# Side-chain changes in a minibinder against a SocA-like protein

The target is the antitoxin SocA-like Panacea domain-containing protein from Cyanophyceae.

Target sequence: MPIQFQFHPKKAVEAAAVLLKLHKKPMKYLGLVKMLYRADRLALERMDYPITGDNYLSMDYGPVLSRVYDLIKGKPIDNALPIWSEFISSPQDYGVELLKDPGNGELCAEEEDILQEVYKQFGELEPFRVAEWTDDLPEWQDPHGSAIPIPVEEILKNLGKSHEEITEIQQEAIREAYLDKVLND

Starting binder sequence: MTNKEIAKEAIAINEEAFDVLKAKIEAFFASDDDDEEEREKERKKLKALAEYYLKSTRSMRIMLAAIKSGDSSGIEAVLEQLKELLKEIKS

Predicted structure:
Amino acid sequence: MPIQFQFHPKKAVEAAAVLLKLHKKPMKYLGLVKMLYRADRLALERMDYPITGDNYLSMDYGPVLSRVYDLIKGKPIDNALPIWSEFISSPQDYGVELLKDPGNGELCAEEEDILQEVYKQFGELEPFRVAEWTDDLPEWQDPHGSAIPIPVEEILKNLGKSHEEITEIQQEAIREAYLDKVLND
Amino acid sequence: MTNKEIAKEAIAINEEAFDVLKAKIEAFFASDDDDEEEREKERKKLKALAEYYLKSTRSMRIMLAAIKSGDSSGIEAVLEQLKELLKEIKS
């Protein structure tokens, strides 16, 4: 029974921009996607809903956002690549930077606070220090060079959500998917 | 009203707002109106209402989580925002 959130490209751009503005230099994109994973995890814990609505993967250096990772690599994801690439650079020496300010119209104050908190904890941590990124993430599995999907339900269980809470989160995800489908077709 | 009563009413308003919005969306797709300008205006209105619903739902979820942790500040304002959302969707 998979929970599926809707990916919000402009909101993902705004979330990335918060982290990039705090960093003030090109950021290793592995650090970016791992910090965005941490931000979504905190949003699920505190608000029962993620910031970006991405899919999650265990990769060699920790959990990452699947769709943001692909966008950084220049892969088309529906109509998201033009939105992403307007504001976030292509990788140069494994780093990305903010090309122009996307604003913050898609973020609420709580989401901005989460992103700032994640940056304070992880923003200067080398992305290759696996233990420090993963020791407190039971959902991460060493994929040994591949990528393993992390179900949202497993994250929610690790956060201590009850079965009833997980069901409510699933129903909200279904309502959002309906609204996105019928109004964006 | 108690915090529990406010939470219950907020959830009920949120559920009604979705039901009304869904019915309007279904009526829009069932329409055979040939006026493309009016049809696009209505589609944009429905999209704006859906975005408002989703943002209001997030505010409600933050309020419900705060109630669980014992923080009741601002919960009446969120309830009034939900009432305004429902009124706007019905209009």

All structures and binding outcomes here are computed predictions, not laboratory measurements.

## Step 1: lysine 22 to tryptophan, threonine 57 to histidine

Each step alters the best design so far, called the parent. Here, rings replace binder Lys22, which rests against target Tyr178, and Thr57, which meets target Glu172. In this variant, predicted binding is far weaker than in the parent.

Both rings keep those partners, but binder Arg43 loses its hydrogen bond to the target backbone and Ala50 leaves target Leu179. The added bulk may shift the binder.

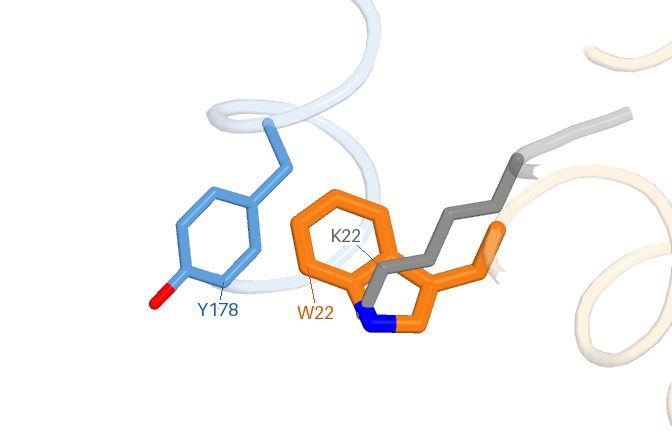
Lysine 22 to tryptophan beside target Tyr178, with the old side chain gray, the new one orange and the target blue. Here and below, any dashes link polar atoms that lie close in one sampled model; the text goes by what most predictions agree on, which may be fewer bonds.

## Step 2: phenylalanine 18 to leucine, leucine 46 to valine

Binder Phe18 lies against target Arg175, Tyr178 and Leu179, while Leu46 grazes target Leu183. Versus the parent, the variant is predicted to be the weaker binder.

Leu18 keeps only target Arg175, and Val46 grazes target Val182. Leucine probably cannot span the surface that the ring covers, although either change could contribute.

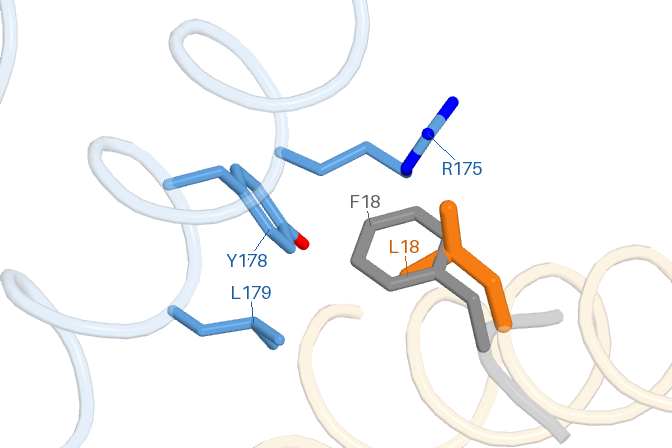
Phenylalanine 18 to leucine, with target Arg175, Tyr178 and Leu179.

## Step 3: leucine 21 to valine, alanine 50 to glutamate

Binder Leu21 and Ala50, on the first and second helices respectively, both touch target Leu179. With these changes in place, the binder is expected to fall far short of the parent.

Val21 hardly reaches that leucine. Glu50 touches target Leu179 and Leu183 and hydrogen-bonds to the backbone of target Asp180, bringing two negative charges together. Repulsion and looser packing may both hurt.

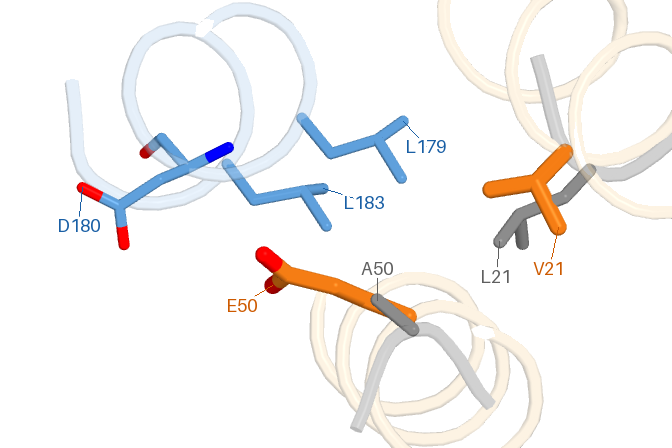
Leucine 21 to valine and alanine 50 to glutamate, with target Leu179, Asp180 and Leu183.

## Step 4: glutamate 26 to arginine, lysine 55 to isoleucine

Binder Glu26 brushes target Tyr178, and Lys55 has no lasting target contact. In this variant, modelled binding is about as strong as in the parent, which is retained.

Arg26 and Ile55 engage the target just as little, which probably explains the tolerance.

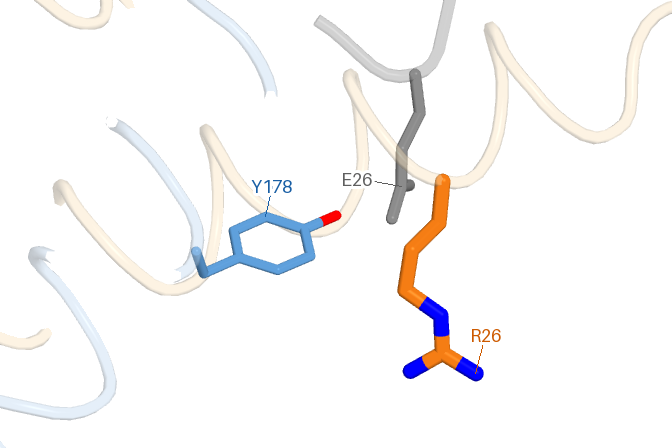
Glutamate 26 to arginine, with target Tyr178.

## Step 5: leucine 21 to valine, alanine 50 to tryptophan

Of these two binder contacts with target Leu179, Leu21 shrinks while Ala50 grows. Versus the parent, the variant is predicted to bind far more weakly.

No reliable bound arrangement emerges, so its contacts are unknown. Valine may be too short, and position 50 may lack room for either tryptophan or glutamate.

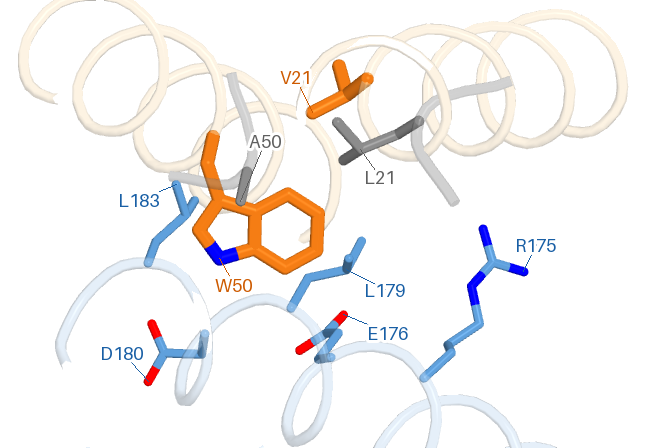
Leucine 21 to valine and alanine 50 to tryptophan, with target Leu179, Asp180 and Leu183.

## Step 6: arginine 58 to glycine

Binder Arg58, on the second helix, sits near the positive charge of target Lys11. With glycine in place, the design is predicted to outbind the parent, and it becomes the new parent.

Gly58 makes no steady target contact, so relief of repulsion is the likely benefit. Packing against target Leu183 also passes from binder Ile25 to Ala50 and Glu51.

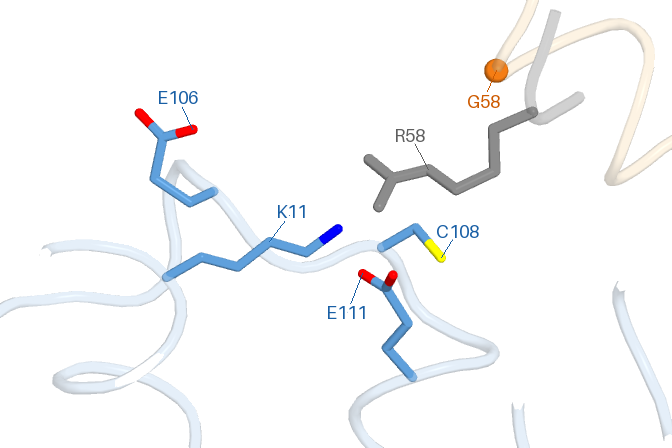
Arginine 58 to glycine, with target Lys11, Cys108 and Glu111.

## Step 7: glutamate 26 to isoleucine, arginine 61 to tyrosine

Binder Glu26 brushes target Tyr178, while Arg61 touches target Tyr49 and forms a salt bridge with target Glu172. In this variant, computed binding is far weaker than in the parent.

Ile26 remains peripheral. Tyr61 touches target Glu172 but cannot balance its charge, and binder Lys68 loses a bridge to target Asp48. Lost charge pairing is the likely cost.

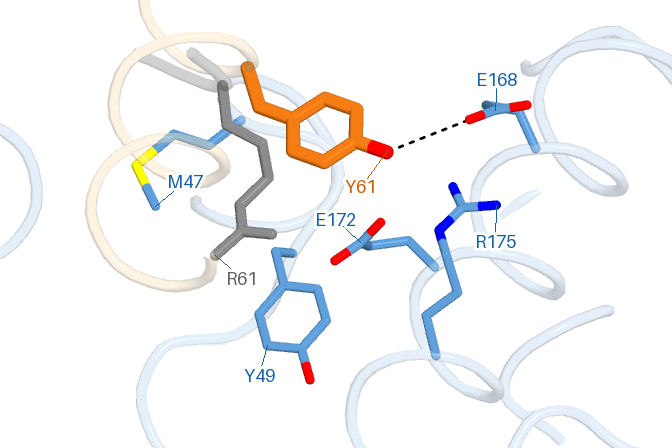
Arginine 61 to tyrosine, with target Tyr49 and Glu172.

## Step 8: leucine 54 to serine

Binder Leu54 nestles against Glu176 and Leu179 on a target helix. Versus the parent, the serine variant is predicted to be the weaker binder.

Ser54 holds neither partner. A small polar side chain presumably leaves this partly hydrophobic patch uncovered.

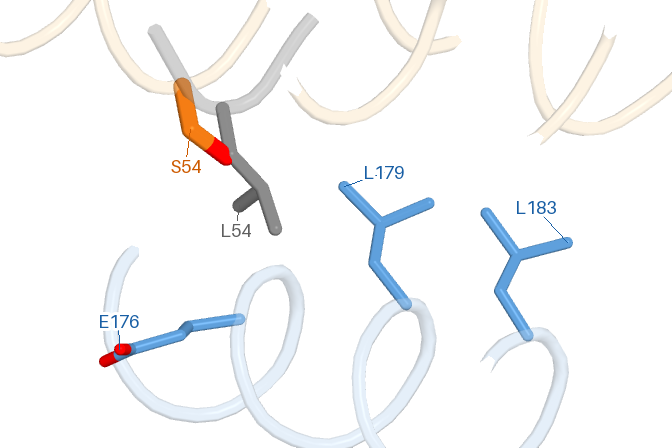
Leucine 54 to serine, with target Glu176, Leu179 and Leu183.

## Step 9: arginine 43 to lysine, serine 59 to threonine

Binder Arg43 just reaches target Asp185, and Ser59 has no regular target partner. With both changes in place, the binder is expected to roughly match the parent, so neither is kept.

Lys43 hydrogen-bonds to the backbone of target Asp185, while Thr59 stays unengaged. A bond to a possibly mobile chain end may be worth little.

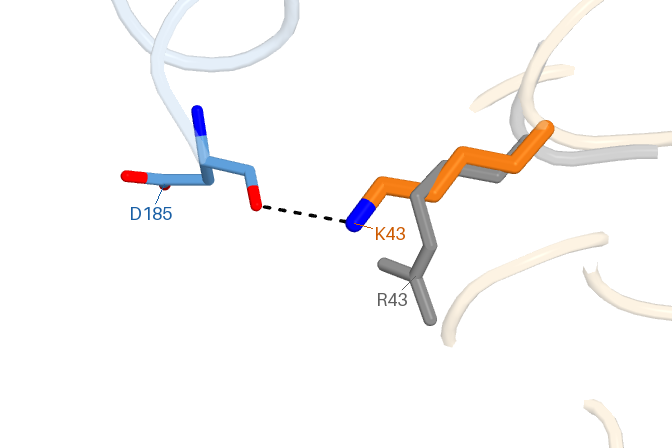
Arginine 43 to lysine, with target Asp185.

## Step 10: phenylalanine 29 to arginine, glycine 58 to glutamine

Binder Phe29 skims target Asp185, and Gly58 lacks a stable contact. In this variant, predicted binding is stronger than in the parent, and both changes are carried forward.

Arg29 forms a salt bridge with target Asp185, and the neutral Gln58 lightly touches target Lys11, Cys108 and Glu111. Binder Glu26 gains a hydrogen bond to target Tyr178, and Arg61 a bridge to target Glu176. Better polar pairing probably helps, but neither change can be credited alone.

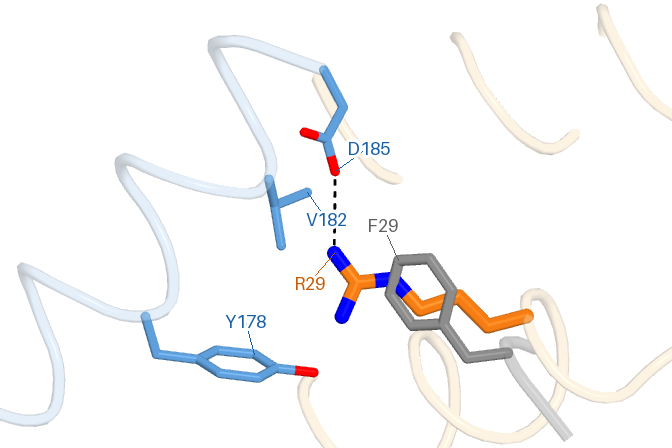
Phenylalanine 29 to arginine, with target Tyr178, Val182 and Asp185.

## Step 11: valine 20 to threonine, arginine 29 to lysine

Binder Val20 makes no persistent target contact, while Arg29 pairs with target Asp185. Versus the parent, the variant is predicted to bind about equally well, and the parent stays.

Thr20 remains unengaged and Lys29 only grazes target Tyr178. The bridges to target Asp185 and Glu176 both disappear, suggesting that neither is essential.

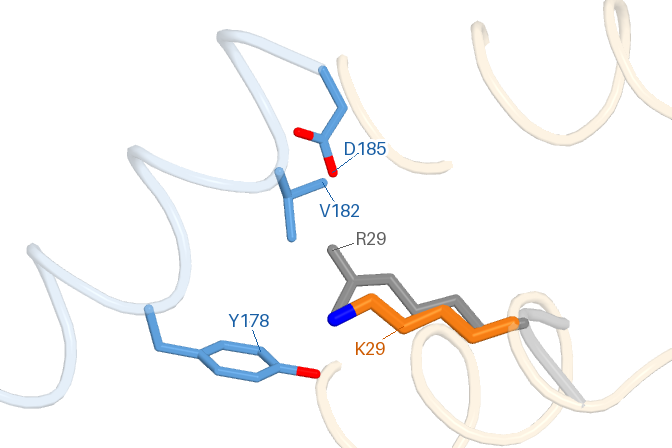
Arginine 29 to lysine, with target Tyr178, Val182 and Asp185.

## Step 12: glutamate 26 to methionine, arginine 61 to threonine

Binder Glu26 hydrogen-bonds to target Tyr178, and Arg61 bridges target Glu172 and Glu176. With these changes in place, the binder is expected to underperform the parent by a wide margin.

Met26 loses the hydrogen bond, and Thr61 instead touches target Met47 and Asp48. As in step 7, removing a positive charge from this acidic patch is the likely problem, though position 26 changes too.

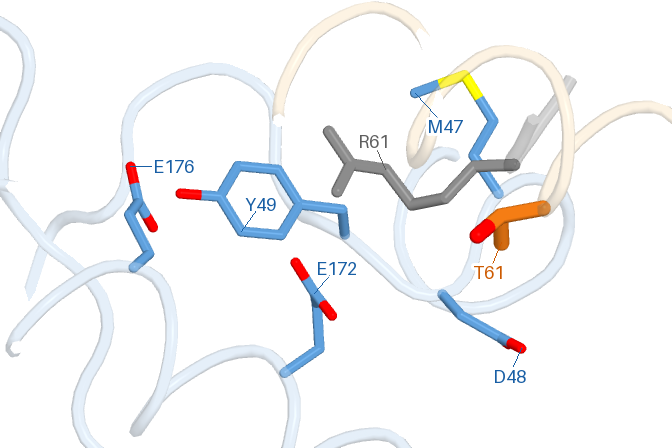
Arginine 61 to threonine, with target Met47, Asp48, Glu172 and Glu176.

## Step 13: leucine 21 to arginine, glutamate 26 to glutamine

Binder Leu21 contacts target Leu179, and Glu26 hydrogen-bonds to target Tyr178. In this variant, modelled binding is far weaker than in the parent.

The binder cannot be placed with confidence, so contacts offer no explanation. Forcing a charge into a hydrophobic site is a plausible cause.

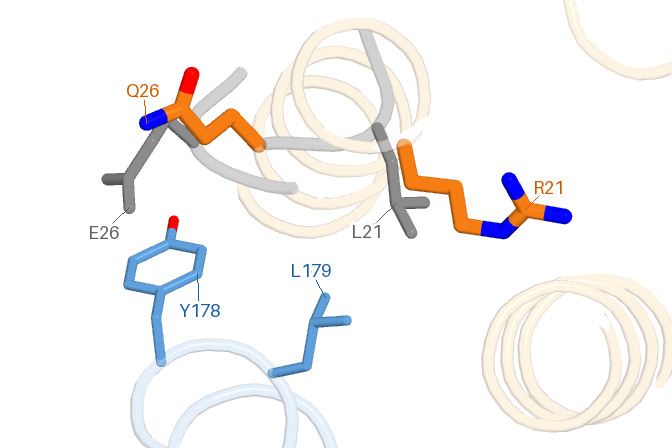
Leucine 21 to arginine and glutamate 26 to glutamine, with target Tyr178 and Leu179.

## Step 14: arginine 43 to lysine

In the current parent, Arg43 has no consistent target contact. Versus that parent, the lysine variant is predicted to be about as good a binder, and is not adopted.

Lys43 only brushes target Asp185, again suggesting a peripheral position.

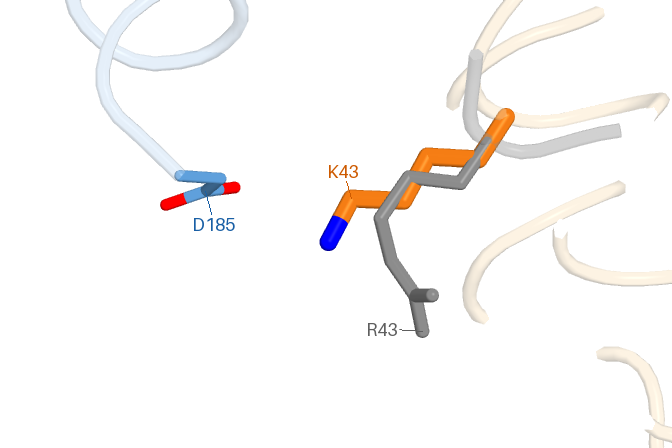
Arginine 43 to lysine, with target Asp185.

## Step 15: isoleucine 62 to lysine

Binder Ile62 sits against target Cys108 and Glu110. With lysine in place, the binder is expected to underperform the parent.

Lys62 keeps the cysteine contact but loses the glutamate, forming no salt bridge. The site seems to favor branched, nonpolar packing despite the nearby acid.

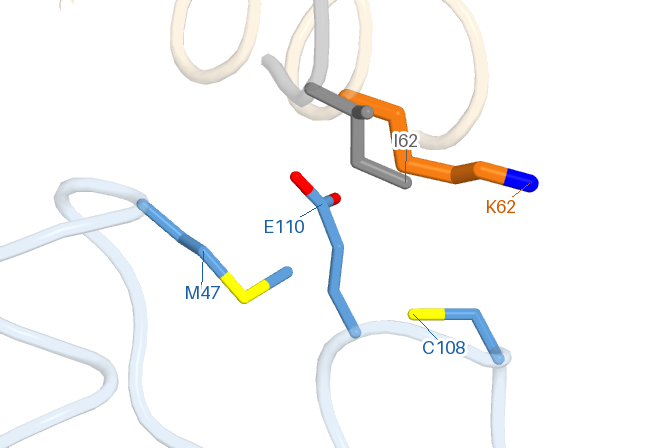
Isoleucine 62 to lysine, with target Met47, Cys108 and Glu110.

## Step 16: asparagine 14 to tyrosine, glutamine 58 to valine

Binder Asn14 grazes target Arg175, and Gln58 skims target Lys11, Cys108 and Glu111. In this variant, computed binding is about as strong as in the parent, which is retained.

Tyr14 touches and hydrogen-bonds to target Glu172, and Val58 rests on target Cys108. Losses may offset these gains: binder Leu21 leaves target Leu179, and Lys68 loses its bridge to target Glu165.

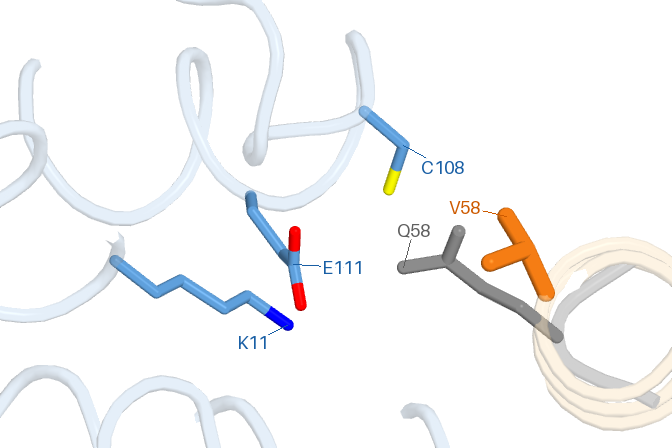
Glutamine 58 to valine, with target Lys11, Cys108 and Glu111.

## The resulting design and the target's preferences

The best design comes from step 10. It differs from the start by phenylalanine 29 to arginine and arginine 58 to glutamine, and is predicted to bind far better, with a confidently modelled interface.

Final binder sequence: MTNKEIAKEAIAINEEAFDVLKAKIEAFRASDDDDEEEREKERKKLKALAEYYLKSTQSMRIMLAAIKSGDSSGIEAVLEQLKELLKEIKS

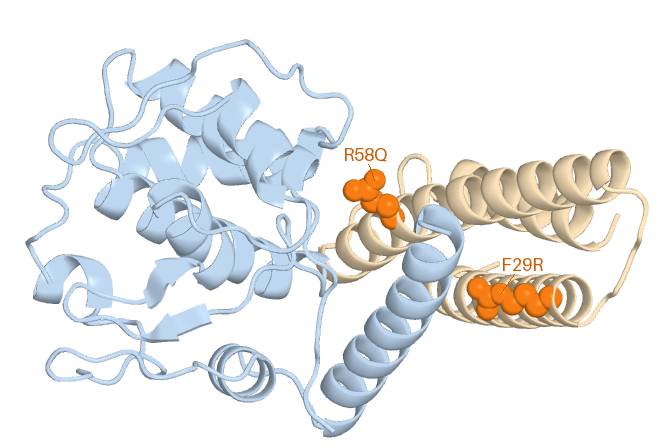
The final complex, with the target pale blue, the binder pale orange and side chains that differ from the start as orange spheres.

The predictions favor hydrophobic cover for the target helix around Tyr178, Leu179 and Leu183: an aromatic ring at binder position 18, leucines at 21 and 54, and a small residue at 50. Of these, only Leu54 is tested alone. They also favor arginine at 61, facing target Glu172, and nonpolar isoleucine at 62.

Position 58, near target Lys11, fares best uncharged. Position 29 accepts arginine or lysine, as does the peripheral position 43. The predictions argue against shrinking the hydrophobic contacts, putting charges at 21, 50 or 62, removing the charge at 61, or adding rings at 22 and 57 together.